Editing a minibinder against ferrous iron transport protein A

Target, ferrous iron transport protein A from Planctomycetota: MKKIRGEKLFVELGASKVRLRLKGLGYGVRKVETAGRNRAVIIHTATGEHRRELETLFADVIPQKPAGEEDRP

Starting binder: SEEEEDELAALSPIQQKAALAIATMRLRRIRRMRRSGRGSKREIRMKARNYIRNLRRWIRGTKDPEIKRKLRRLLRELERELAKAESQ

This is the structural model for those sequences.
Amino acid sequence: MKKIRGEKLFVELGASKVRLRLKGLGYGVRKVETAGRNRAVIIHTATGEHRRELETLFADVIPQKPAGEEDRP
Amino acid sequence: SEEEEDELAALSPIQQKAALAIATMRLRRIRRMRRSGRGSKREIRMKARNYIRNLRRWIRGTKDPEIKRKLRRLLRELERELAKAESQ
Repeated sequence: MKKIRGEKLFVELGASKVRLRLKGLGYGVRKVETAGRNRAVIIHTATGEHRRELETLFADVIPQKPAGEEDRP
Repeated sequence: SEEEEDELAALSPIQQKAALAIATMRLRRIRRMRRSGRGSKREIRMKARNYIRNLRRWIRGTKDPEIKRKLRRLLRELERELAKAESQ
């Protein structure tokens, strides 16, 4: 099986820099995968609250969400 | 090594600001768990101990004196919450 189970957080920051931020604050995640130049995916199994913490840590590099997206379930 | 840990614990300005925000969120989470009755005392104790350990590391790595003071205040609040969950 090729896939790592977990929730994904997409960031516009290279994987090595992502790992430095995570290590500096002591965050453990399942995997950090590159997603191209200055892009990475963080795979983690934390609860939704831990996702909020990761979003706070990477707030400056999370792709911007359009406000009022209508496809929300 | 202790020397390597000190260097690895040094936080960038962005990490310091994030640590303050995250520590605040974590304290609020612990208080919510206690006040709502959702979390058992054992669960609250385990989370608080983990958060305190991380916060102590973040304080060691924080250079900005204002952020460091605020983090120390949050640490005292978390320690108080742990004591409540230990309920003696």

All structures and binding changes described here are a model's predictions rather than experimental observations.

1. If the binder undergoes R26→E, its complex with the target is predicted to form far less readily. In the parent (the best design so far, here the starting one), R26 on helix 2 hydrogen-bonds to target Y27 and makes a salt bridge with target E53 while resting against it. Glutamate puts a negative charge beside that acid, which probably explains why no reliable bound structure emerges.

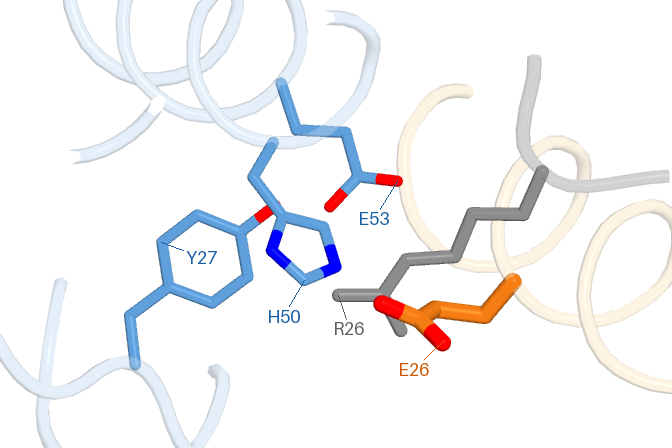
R26→E beside target Y27, H50 and E53, with the old side chain in gray, the new one in orange and target residues in blue. Here and below, any dashes link polar atoms that lie close in one sampled model; the description keeps to bonds found in a majority of the models.

2. With R26→Y in place, the binder appears likely to underperform the parent, though the prediction is uncertain. Tyrosine keeps a hydrogen bond to target Y27 but gives up the salt bridge and packing with E53. Binder R29 and R57 gain hydrogen bonds to the target backbone at E49 and K23, respectively, yet these seem not to replace the charge pair. Arginine stays.

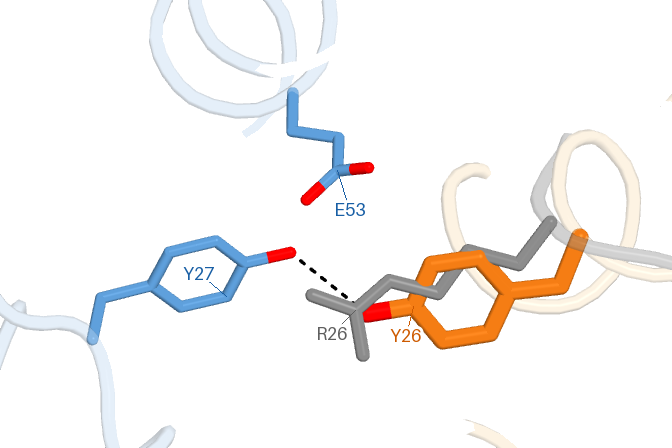
R26→Y with target Y27 and E53.

3. Status of I22→H: predicted affinity greatly diminished versus the parent. Binder I22, on helix 2, nestles against target Y27, E53 and T56, and the histidine version has no dependable placement on the target. A flat, polar ring is presumably a poor substitute for a branched hydrocarbon here.

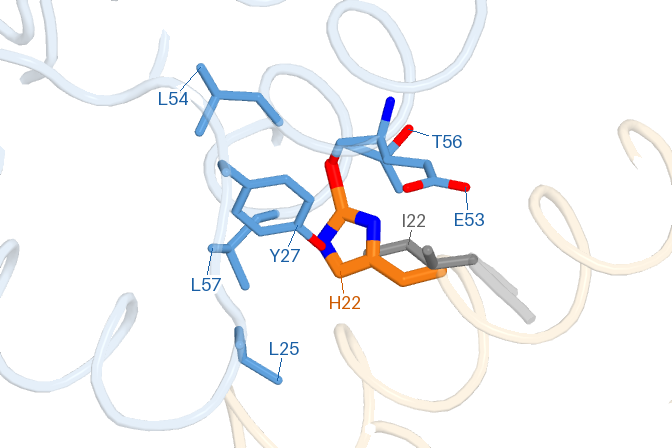
I22→H among target L25, Y27, E53, L54, T56 and L57.

4. Carrying W58→I, the binder is expected to bind more weakly than the parent. W58, on helix 3, lies against target L25 and hydrogen-bonds to its backbone. Isoleucine preserves the nonpolar contact but has neither the ring NH nor the broad surface of tryptophan, and either loss could matter.

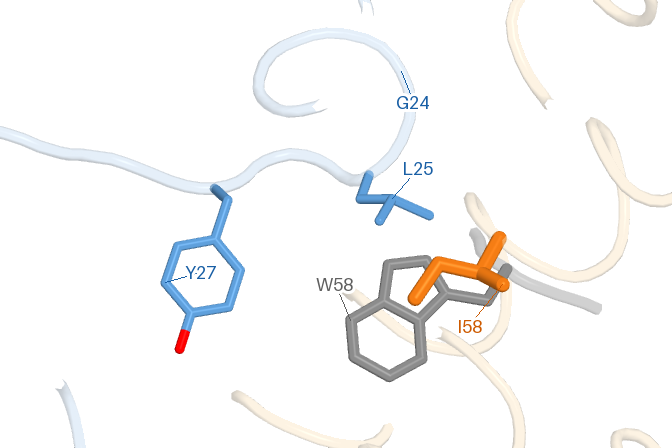
W58→I near target G24, L25 and Y27.

5. If we introduce M25→L, the model shows essentially steady binding. Binder M25, on helix 2, leans on target R52 and E53, whereas leucine reaches only R52. Its contact with E53 therefore looks dispensable, but with no gain the parent keeps methionine.

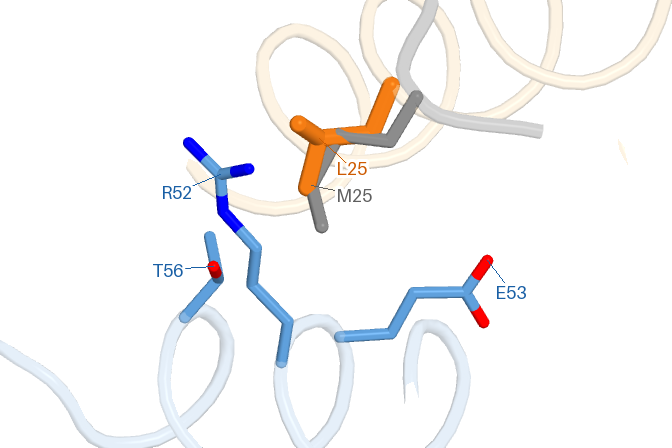
M25→L with target R52, E53 and T56.

6. If the binder undergoes R29→A, the complex is predicted to form about as readily as the parent's. R29, a turn along helix 2 from R26, sits against target E49 and forms salt bridges with E49 and E53. Alanine only grazes E49. Salt bridges near solvent often contribute little, since water competes for both charges, and that may apply here. The edit is not kept.

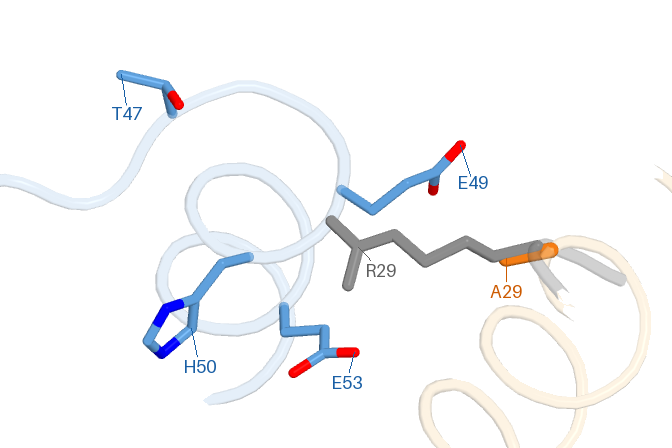
R29→A near target T47, E49, H50 and E53.

7. With I22→K and M25→L in place, the binder appears in the model to underperform the parent badly. No convincing complex remains to preserve either position's contacts. Since M25→L alone is tolerated, the lysine is the likely cause. Although target E53 is nearby, a charged side chain seems unable to replace the packing of binder I22.

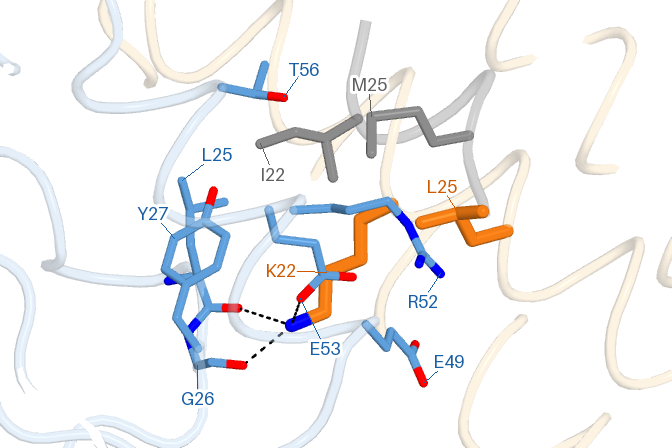
I22→K and M25→L with target L25, G26, Y27, E49, R52, E53 and T56.

8. Status of I22→Y: computed affinity far below the parent's. The contacts with target Y27, E53 and T56 again give way to an unreliable bound structure. Tyrosine offers plenty of nonpolar surface, so the result suggests that shape matters too, with little room for a long, rigid ring.

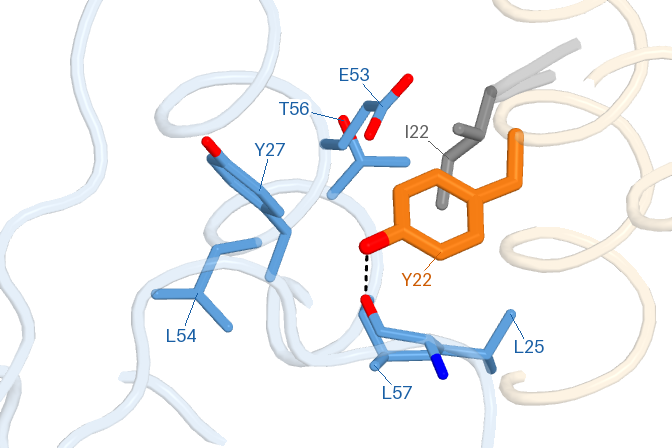
I22→Y among target L25, Y27, E53, L54, T56 and L57.

9. Carrying I52→V and I59→V, the binder is predicted to be stronger than the parent, and this variant becomes the new parent. Neither helix 3 position touches the target consistently, before or after, so direct contacts do not explain the gain. Trimming a carbon from each might change how the binder's helices settle together. Neither edit is tested alone, so the credit belongs to the pair.

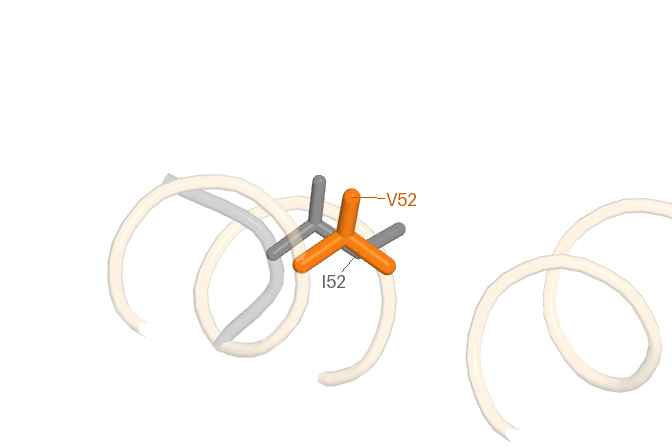
I52→V, with no target residue close enough to be drawn.

10. If we introduce R26→G and R29→Q, the forecast is much looser binding. In this parent, both arginines form salt bridges with target E53, and binder R29 also pairs with E49 and hydrogen-bonds to its backbone. The variant removes both charges, adds a helix-weakening glycine and yields no trustworthy complex. The earlier single edits point toward position 26, but this variant cannot separate the two.

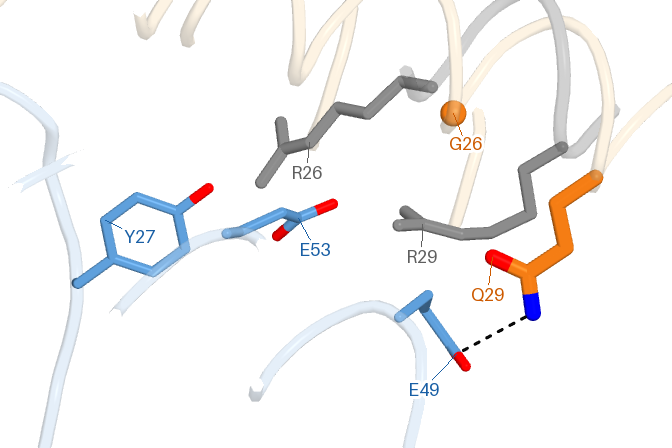
R26→G and R29→Q with target Y27, E49 and E53.

11. If the binder undergoes L11→K and R26→P, the complex is expected to form far less readily. Binder L11, in the loop before helix 2, covers target G24 and L25, where lysine brings a charge to a nonpolar contact. Proline removes the salt bridge to target E53 and tends to break helices. The model cannot place this variant with confidence, and either edit could be responsible.

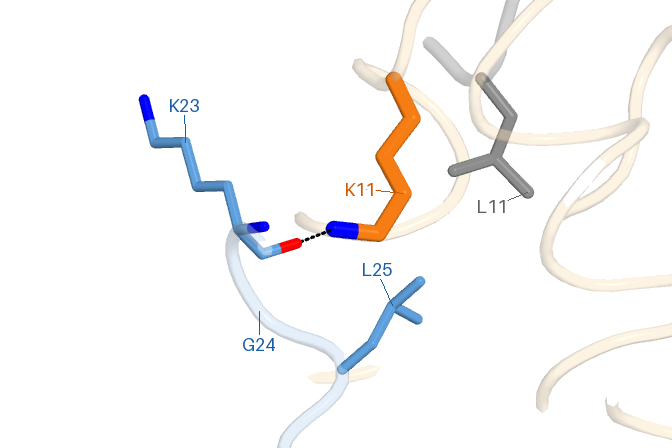
L11→K near target K23, G24 and L25.

12. With R29→Y in place, the binder appears to underperform the parent in the prediction. Tyrosine still rests on target E49 but loses the backbone hydrogen bond and both salt bridges, and binder I14 comes off target R21. Alanine loses the salt bridges without a clear penalty, albeit in the earlier parent, so the bulky ring may be more of a problem than the missing charge.

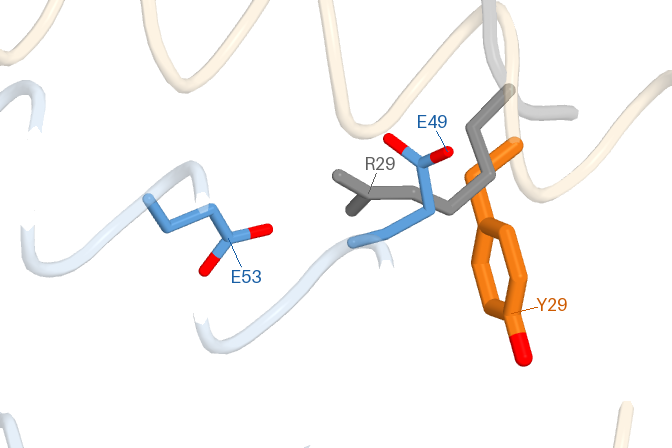
R29→Y with target E49 and E53.

13. Status of A19→R: predicted affinity diminished versus the parent. Binder A19, on helix 2, just brushes target L25. Arginine finds no lasting partner, and the binder shifts. Binder I22 gains contact with target L57 and binder R26 a hydrogen bond to the L25 backbone. However, binder L11 leaves target L25, while I14 loses its packing on target R21 and Q15 its hydrogen bond to that residue's backbone. A small side chain probably lets the helix sit close.

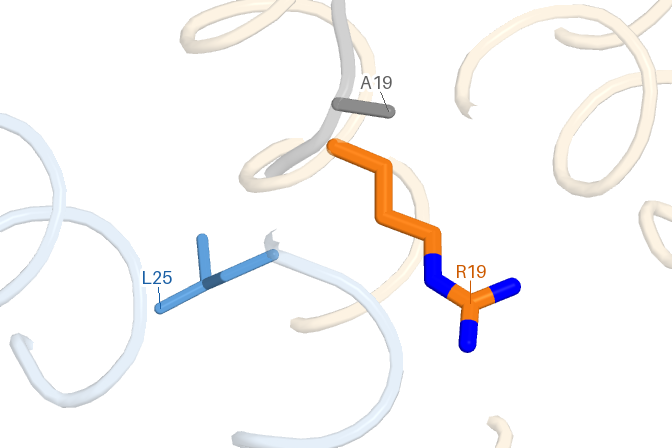
A19→R beside target L25.

14. Carrying W58→N, the binder is expected to be much weaker than the parent. Asparagine can donate hydrogen bonds, but it makes none to the backbone of target L25 and scarcely reaches that residue. The steeper drop than with isoleucine, though from a different parent, suggests that nonpolar coverage of L25 is an important part of tryptophan's job.

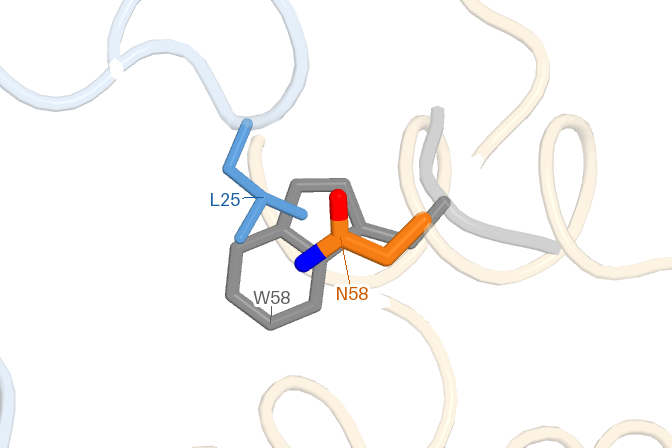
W58→N beside target L25.

15. If we introduce W58→E, what the model shows is far looser binding. No credible bound arrangement is found. Glutamate can neither cover target L25 as tryptophan does nor donate a hydrogen bond to its backbone, and a charge is likely unwelcome beside this leucine.

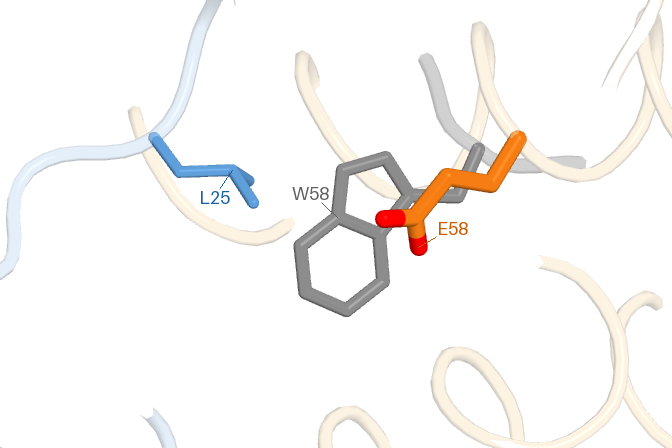
W58→E beside target L25.

16. If the binder undergoes I22→V, the complex is predicted to form much less readily. Valine still meets target E53 and T56 and picks up L57, but it no longer reaches Y27. Binder I14 also loses touch with target R21. Such a large cost for one carbon, together with the histidine, lysine and tyrosine results, suggests a site closely fitted to isoleucine.

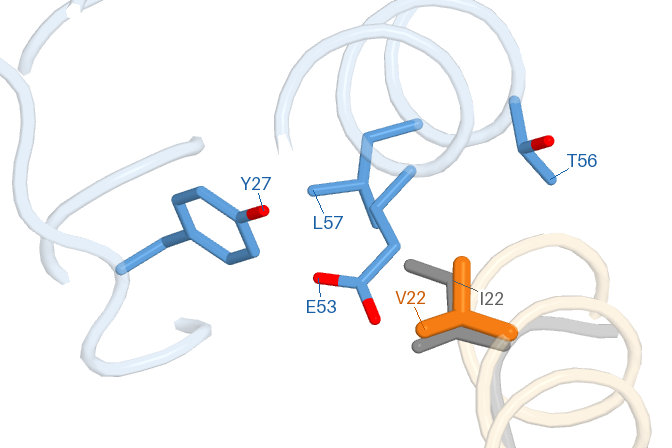
I22→V with target Y27, E53, T56 and L57.

17. With Q15→L in place, the binder appears to outbind the parent in the model, and this variant takes over as parent. Binder Q15, early in helix 2, hydrogen-bonds to the backbone of target L20 and R21 and lies against R21 and L25. Leucine keeps the packing without the hydrogen bonds. It plausibly suits L25 and the hydrocarbon stem of R21 better, and costs less to pull out of water. Binder R32 also gains a salt bridge with target E49, which may help. The contact between binder I14 and target R21 is lost here too, so it seems inessential.

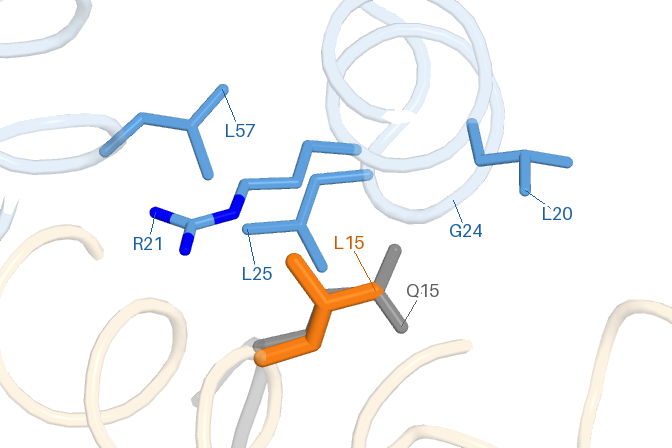
Q15→L among target L20, R21, G24, L25 and L57.

18. Status of S87→A: predicted affinity roughly retained from the parent. This position, at the end of the binder's helix 4, has no consistent target contact as serine or alanine, which fits the neutral result. The edit is not carried forward.

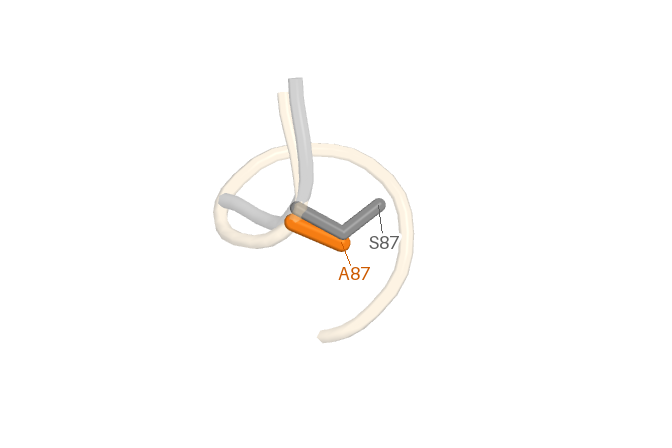
S87→A, with no target residue close enough to be drawn.

The best design overall is variant 17, which combines Q15→L, I52→V and I59→V and is predicted to bind far better than the starting binder, with a confidently modelled interface.

Final binder: SEEEEDELAALSPILQKAALAIATMRLRRIRRMRRSGRGSKREIRMKARNYVRNLRRWVRGTKDPEIKRKLRRLLRELERELAKAESQ

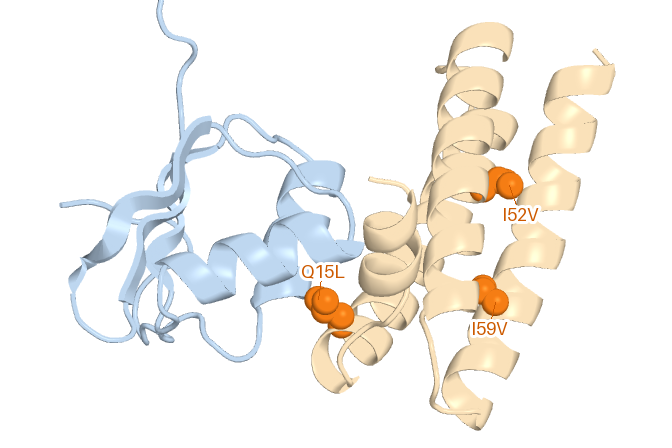
The final complex, with the target in pale blue, the binder in pale orange and side chains that differ from the start as orange spheres.

For this target, the predictions favor nonpolar coverage of its L25 by binder L11, L15 and W58. Leucine does better than glutamine at 15, and tryptophan is the best residue tried at 58, although its backbone hydrogen bond is absent from the final model. Binder position 22 is especially demanding, favoring isoleucine against target Y27, E53 and T56. Beside it, arginine at 26 is preferred for pairing with target E53 and hydrogen-bonding to Y27.

Other binder positions look more forgiving: 25 accepts leucine, and 29 accepts alanine but suffers with tyrosine. R29 and R32 both pair with target E49 in the final model, while binder L8 on target K23 and binder A18 on target L57 are untested. Away from the interface, valines at binder 52 and 59 are favored as a pair. The predictions argue against an acid at 26, rings, charge or a shorter side chain at 22, small polar or acidic residues at 58, and a bulky, charged replacement for A19.